# Side-chain replacements in a minibinder against ribosomal protein bL25

The target is large ribosomal subunit protein bL25 from Gammaproteobacteria.

Target sequence: MSKETFKIEASVRDDLGKGASRRLRREGNVPAIVYGGKKAPVSLTINHNELLKHLDHEAFFSHILELNVDGETDEVVLRDLHRHPYKNTVVLHADFQRITRGQKMRMNVPLHFENREESKGAKAGGVVSVIHNEVEIECLPRQLPEYLTIDLADLDVNESIHLSEIKLPEGISIPELALGEEHDVAVVAIHPPKVEKEEEPEEAEEPEAAGGEEEKGEEES

Starting binder sequence: EEIILKLLTKQQQQQLLQLATQTITTTEETVKIIEKNTKNEEVKQEAYNIAYIIIKIATYIQIIIEE

The predicted pose of the binder on its target:
Amino acid sequence: MSKETFKIEASVRDDLGKGASRRLRREGNVPAIVYGGKKAPVSLTINHNELLKHLDHEAFFSHILELNVDGETDEVVLRDLHRHPYKNTVVLHADFQRITRGQKMRMNVPLHFENREESKGAKAGGVVSVIHNEVEIECLPRQLPEYLTIDLADLDVNESIHLSEIKLPEGISIPELALGEEHDVAVVAIHPPKVEKEEEPEEAEEPEAAGGEEEKGEEES
Amino acid sequence: EEIILKLLTKQQQQQLLQLATQTITTTEETVKIIEKNTKNEEVKQEAYNIAYIIIKIATYIQIIIEE
Repeated sequence: MSKETFKIEASVRDDLGKGASRRLRREGNVPAIVYGGKKAPVSLTINHNELLKHLDHEAFFSHILELNVDGETDEVVLRDLHRHPYKNTVVLHADFQRITRGQKMRMNVPLHFENREESKGAKAGGVVSVIHNEVEIECLPRQLPEYLTIDLADLDVNESIHLSEIKLPEGISIPELALGEEHDVAVVAIHPPKVEKEEEPEEAEEPEAAGGEEEKGEEES
Repeated sequence: EEIILKLLTKQQQQQLLQLATQTITTTEETVKIIEKNTKNEEVKQEAYNIAYIIIKIATYIQIIIEE
């Protein structure tokens, strides 16, 4: 129970008129919306700098947040974040979804890969390729983990770890797996290193062919 | 990255901004009317879902034009 609780202060955004978004942004605020929880959506105003501080934490995107709207508190998750395409420190809009305790929810949680450098594949010179760095899970709000860990120690070259092989805490499932075997995609793999043959291949072949090799090295496309 | 908005005249941009603003206001009022006139949770949930989508899109249009 040492998880930090992310608290977001917001106010109801009552200025929706022409130019309101520009004025709100110049005052250092971000337009947002909260929806779900069997309630009407509410347009919100959030302080940009305070939101930005939270965004520096990976956990913010995978935790249940405490959203305080003019004194009323809701438990929410961040569902969408719209950043400026050229100014990556500028947030244009944020979407929060209310959660209901006792009702299962879906959430994207990050994957942490352990023993990367100590893996069999990496020791053999292979290159670890992360295909997905997060996974969608379904669980009760109280069971939501900050991240899921994948151990790469025994992963060798040309091997991969799939969604079905992720070790899940009790009460957590991956909805994508229920859609069928073709949805059991790889999340991480180790590939052979890229070795430029143009620098070494012919020298490795020619030393032993002291003139006995008539043609064969010719076919290597 | 709505490059299409850069092709609109300033007058067309102002008309679109006004429409987006009216859409938000109208959507909020429609939701209130539905809440007041029905006890059917499924109808209310559909109205909330639709309102969220409409308000999100209209707000995005306001942001793009006003930026």

All structures are predictions, and whether a replacement strengthens, weakens or maintains binding is computed rather than measured.

## Step 1

I63S+E66D ranks about level with the starting binder, which remains the working design. Binder I63 rests against target L92 and H93; serine gives up H93 but hydrogen-bonds to the L92 backbone. The shorter acid at 66 keeps backbone bonds with target S21 and R22 and loses those with G19 and A20. New contacts, including binder T59 against target P31, may offset the losses.

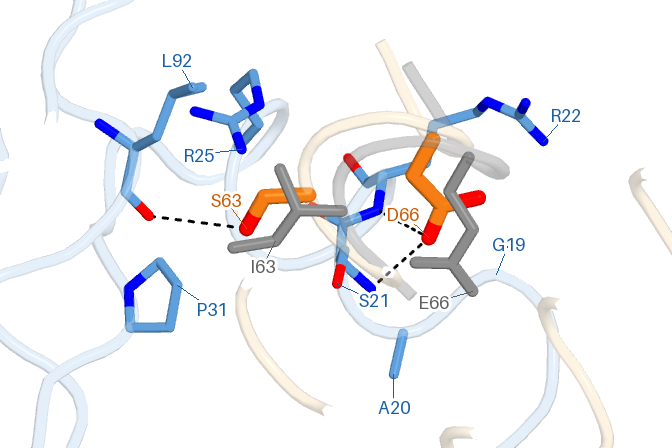
I63S+E66D near target S21, R22 and L92, with old side chains gray, new ones orange and target residues blue. Each close-up shows one of several predicted models, with close polar atoms joined by dashes; the text goes by what most predictions agree on, which may be fewer bonds.

## Step 2

With I24M+Y48Q+K56R+Y60L, the modelled interaction gets weaker. Binder M24 still meets target L16, R56 keeps the salt bridges to target D80 and D95, and L60 reaches target H93 as well as H82. The clearest loss is at 48, where tyrosine lies along the target's K38–P41 loop and glutamine misses P41. That may contribute, though the replacements cannot be separated.

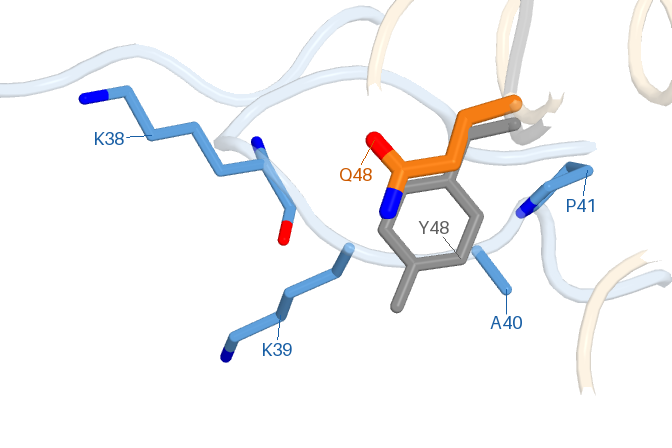
Y48Q beside target K38, K39, A40 and P41.

## Step 3

Q45I+E66I leaves the ranking essentially unchanged and is not kept. Binder I45 makes fuller contact with target K38. At 66, isoleucine leans on target S21 but gives up glutamate's hydrogen bonds to the G19–R22 stretch. Those bonds may be worth little in competition with water, or I45 may compensate.

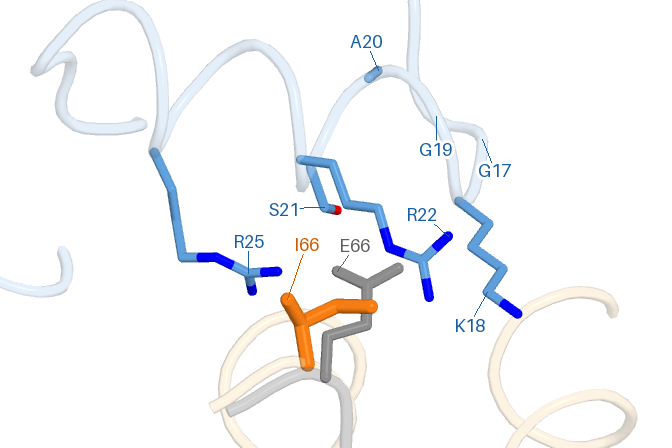
E66I beside target G19, A20, S21 and R22.

## Step 4

Q14D+T21G ranks better and becomes the working design. Both positions lie in the binder's second helix. Aspartate at 14 turns a hydrogen bond with target K18 into a salt bridge, while glycine at 21 loses threonine's contact with target G17 and only brushes L16. Charge pairing is a plausible cause, but so is reduced bulk beside this target loop.

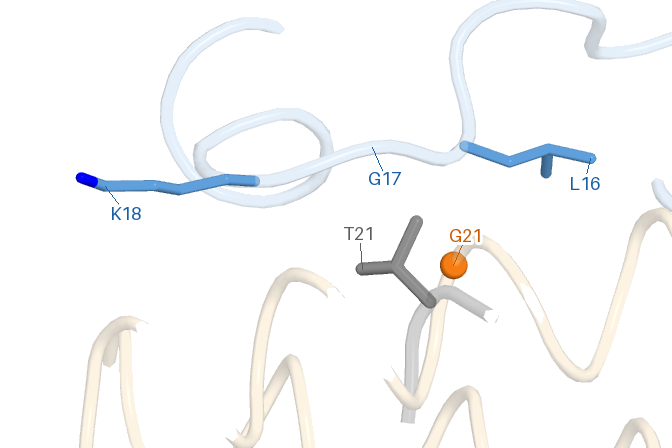
T21G next to target L16, G17 and K18.

## Step 5

E2D+D14T+A51L+E67D weakens the modelled interaction. Binder T14 still touches target K18 but has no charge to pair with it. The terminal acid at 67 leaves target H84 for a salt bridge with R25, and binder E66 loses a hydrogen bond to target S21. Binder L51 meets target P41 as alanine does, and D2 has no lasting contact. The lost K18 pairing is one possible cost.

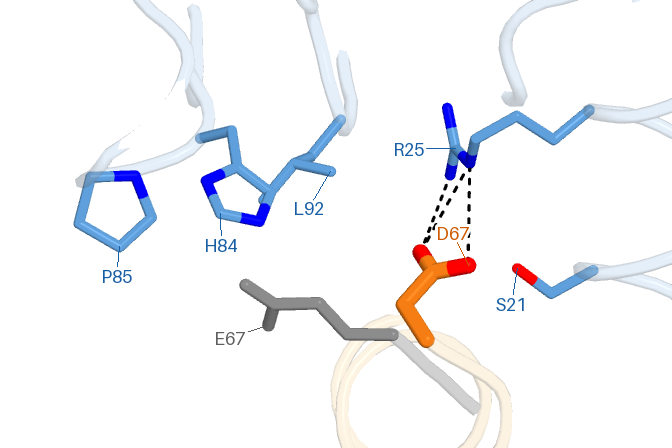
E67D with target R25 and H84.

## Step 6

D14Q+Y52H ranks far worse than the working design. Glutamine at 14 removes the salt bridge to target K18. In the binder's third helix, H52 still sits against target I33, Y35 and P41 but lacks tyrosine's hydrogen bond to D95, and binder K56 fits less closely against that aspartate. Disturbing two separate patches may explain the size of the drop.

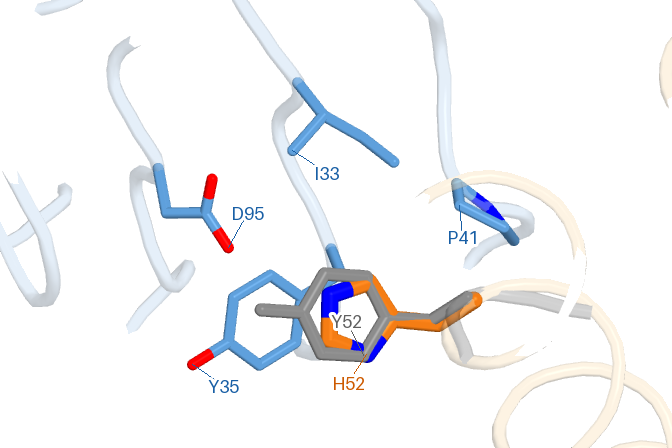
Y52H among target I33, Y35, P41 and D95.

## Step 7

E66D+E67Q makes no appreciable difference, so the working design stands. Binder D66 stays against target G19, S21 and R22, but now hydrogen-bonds only through its backbone. Binder Q67 leaves target H84 and just grazes R25. The binder's C-terminus seems to tolerate several arrangements.

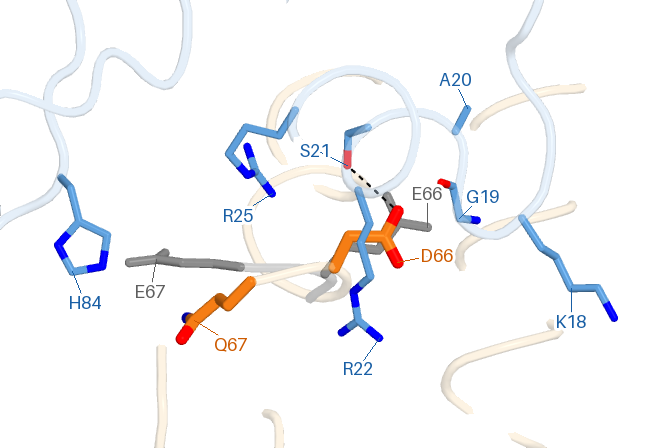
E66D+E67Q near target S21, R22, R25 and H84.

## Step 8

The design ranks worse with Y48R+Y52H. Binder R48 follows target K38, K39 and A40 as tyrosine does, adding a hydrogen bond to the K38 backbone. Binder H52 keeps its neighbours and this time does bond to target D95. The contacts do not explain the decline.

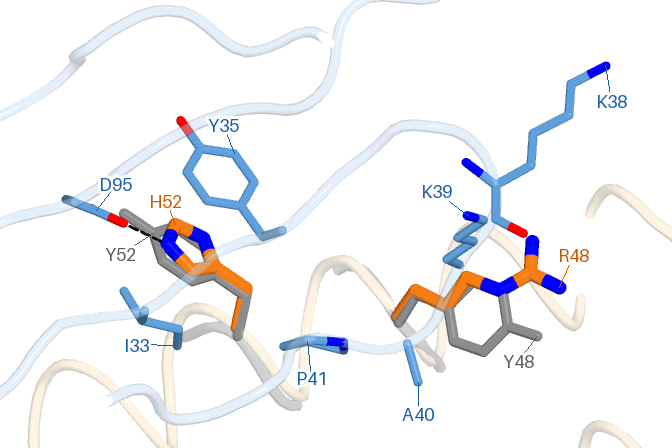
Y48R+Y52H with target I33, Y35, K38–P41 and D95.

## Step 9

With Q18E+Y60M+E66D+E67Q, the modelled interaction gets stronger, and all four replacements are carried forward. Flexible methionine at 60 touches both target H82 and H93, where tyrosine meets only H82. Binder E18 brings a negative charge near target K18, D66 forms a salt bridge with target R22, and Q67 makes only glancing contacts. Since E66D+E67Q alone is neutral in step 7, the gain probably depends on Q18E, Y60M or both.

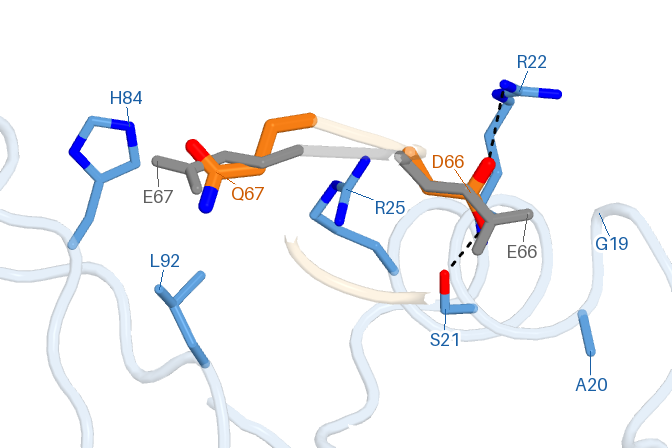
E66D+E67Q beside target S21, R22, R25, H84 and L92.

## Step 10

A51G+I63R makes the modelled interaction much weaker. Binder I63 fits against target P31, L92 and H93; arginine retains only L92, and binder M60 loses both target histidines. Glycine at 51 nearly parts from target P41 and may destabilize the helix. Serine at 63 is tolerated in step 1, so any harm from arginine more likely reflects its size or charge than the absence of isoleucine.

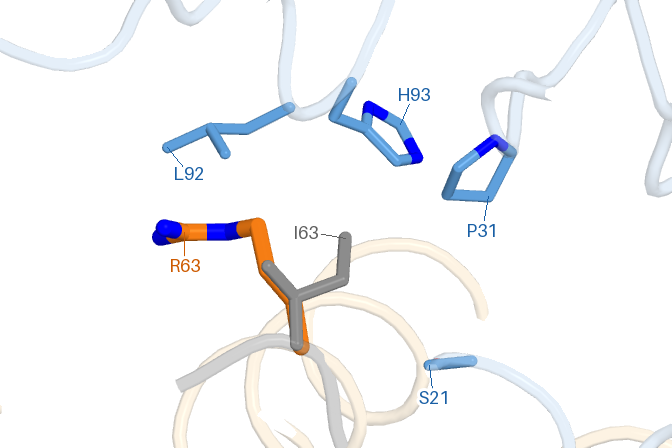
I63R facing target P31, L92 and H93.

## Step 11

Y48R+M60Y+Q62L+D66E ranks far worse, with losses across the interface. Binder R48 misses target P41, and Y60 finds no stable partner. Leucine at 62 cannot reproduce glutamine's side-chain hydrogen bond to the backbone of target L16. Binder E66 regains bonds to the target backbone but loses the R22 salt bridge. No single replacement can be blamed.

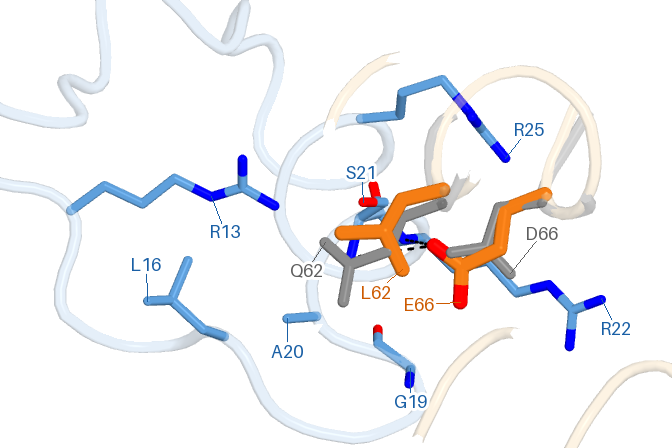
Q62L+D66E near target L16, G19, S21 and R22.

## Step 12

I24T+E35H+Y48F+Y52E brings a steep fall in ranking. The binder cannot be placed reliably, so its new contacts are unknown. In the working design, I24 touches target L16, and Y52 covers target I33, Y35 and P41 while bonding to D95. Glutamate at 52 would remove that ring and put one acid near another, a plausible but unisolated cause.

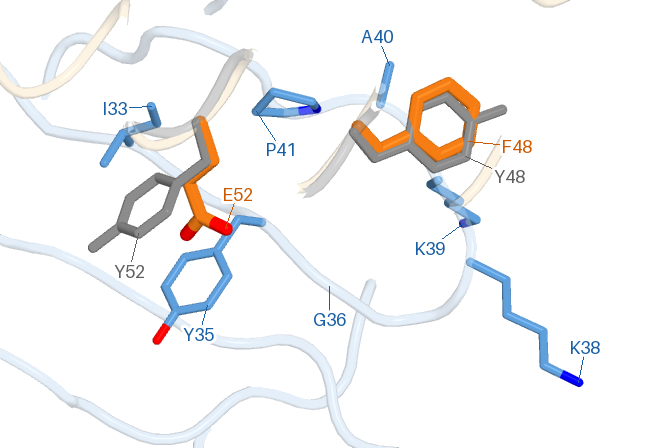
Y48F+Y52E laid onto the working design's pose, near target I33, Y35 and K38–P41.

## Step 13

E35F+Q62K ranks far worse and yields no dependable bound structure. Binder E35 only skims target A40, whereas Q62 hydrogen-bonds to the backbone of target L16. Lysine might upset that bond or be repelled by nearby target R13, but an effect of the phenylalanine cannot be excluded.

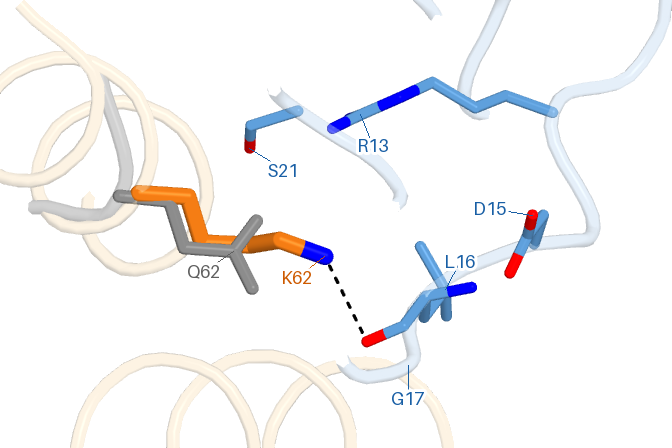
Q62K near target R13, L16 and S21.

## Step 14

The modelled interaction gets far weaker with E18P+I24V+Y52W+Q67H. Tryptophan at 52 keeps target Y35 and P41 but loses I33 and D95, suggesting that a larger ring fits poorly. Proline at 18 removes the charge near target K18 and may distort the second helix. Binder V24 retains target L16 and H67 hydrogen-bonds to target H84, so these two are less obvious suspects.

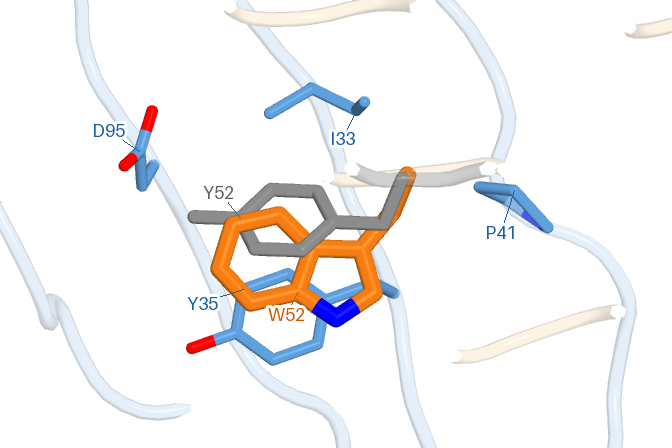
Y52W among target I33, Y35, P41 and D95.

## Step 15

G21S+E28K+Y52E+I63V ranks much worse. Glutamate at 52 holds only target Y35, and binder K56 loses its salt bridge to target D80. The smaller valine at 63 no longer reaches target P31. New hydrogen bonds from binder S21 and K28, to target L16 and S43 respectively, apparently cannot offset the disruption along the third helix.

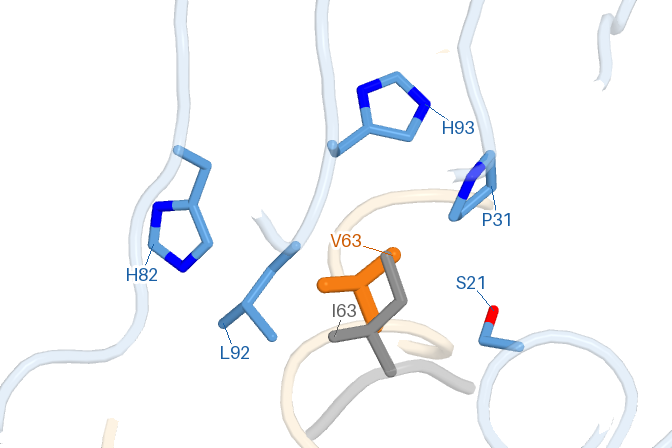
I63V facing target P31, L92 and H93.

## Step 16

E28Q+D66I strengthens the modelled interaction, and both replacements join the working design. Position 28 remains in faint contact with target L16 and S43. Isoleucine at 66 trades aspartate's polar side-chain bonds for packing against target S21, R22 and L24. Target R22 now also engages the binder's second helix, through a hydrogen bond with Q13, a salt bridge with D14 and contact with L17. Isoleucine brings no evident gain in step 3, so any benefit may depend on replacements adopted since, such as Q14D.

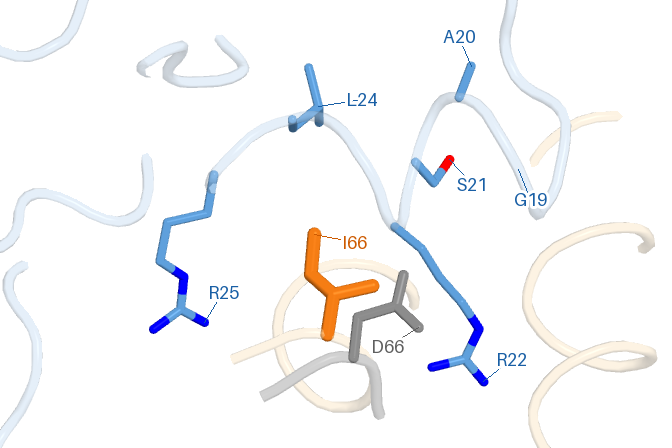
D66I beside target S21, R22, L24 and R25.

## Step 17

D14E+Y48Q ranks worse and is dropped. Glutamate preserves the charge at 14 but loses the salt bridge to target R22, which also parts from binder Q13 and L17. Glutamine at 48 misses target P41, as in step 2. Either the longer acid or the missing ring could account for the decline.

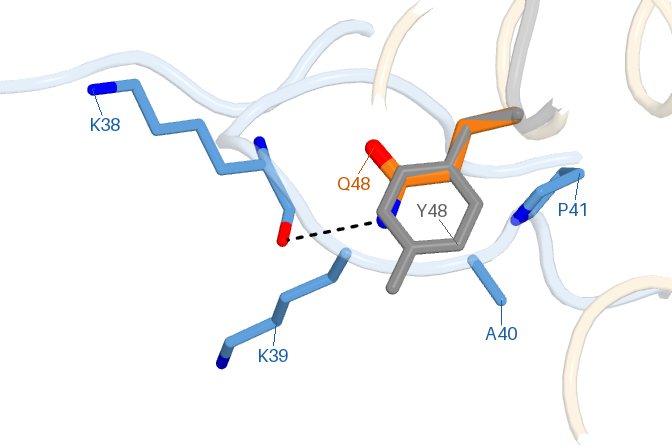
Y48Q along the target's K38–P41 loop.

## What the predictions favor

The best design comes from step 16 and ranks far better than the start, with a confidently predicted interface. It carries Q14D+Q18E+T21G+E28Q+Y60M+E66I+E67Q.

Final binder sequence: EEIILKLLTKQQQDQLLELAGQTITTTQETVKIIEKNTKNEEVKQEAYNIAYIIIKIATMIQIIIIQ

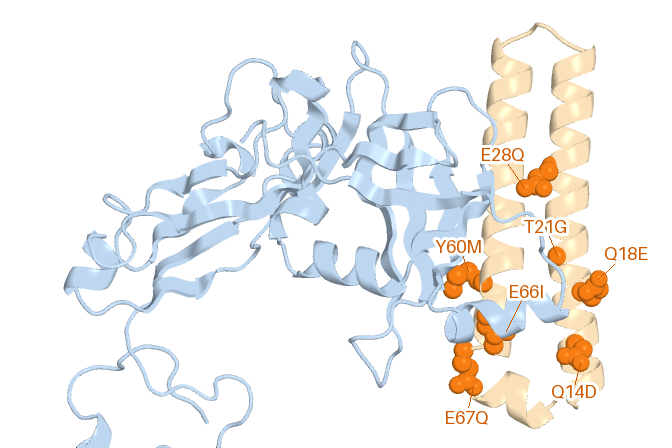
The final complex, with the target pale blue, the binder pale orange and side chains that differ from the start as orange spheres.

Every step combines replacements, so preferences at single positions are inferences. On the binder's third helix, the predictions favor tyrosine at 52, whose ring covers target I33, Y35 and P41 while its hydroxyl reaches D95. Around it, they favor tyrosine at 48 along the target's K38–P41 loop, nonpolar A51 and I55, and a positive charge at 56 for target D80 and D95. Further along, methionine at 60 suits target H82 and H93, glutamine at 62 bonds to the target L16 backbone, and isoleucine at 63 covers target P31, L92 and H93.

Facing target K18 and R22, the favored second helix has aspartate at 14, glutamate at 18 and glycine at 21. Isoleucine at 66 suits that setting, although binder positions 66 and 67 accept varied chemistry.

The predictions disfavor combinations that replace either interface tyrosine at 48 or 52, change D14 or Q62, put arginine at 63, or introduce proline at 18 or glycine at 51. A new hydrogen bond or salt bridge elsewhere does not rescue these designs.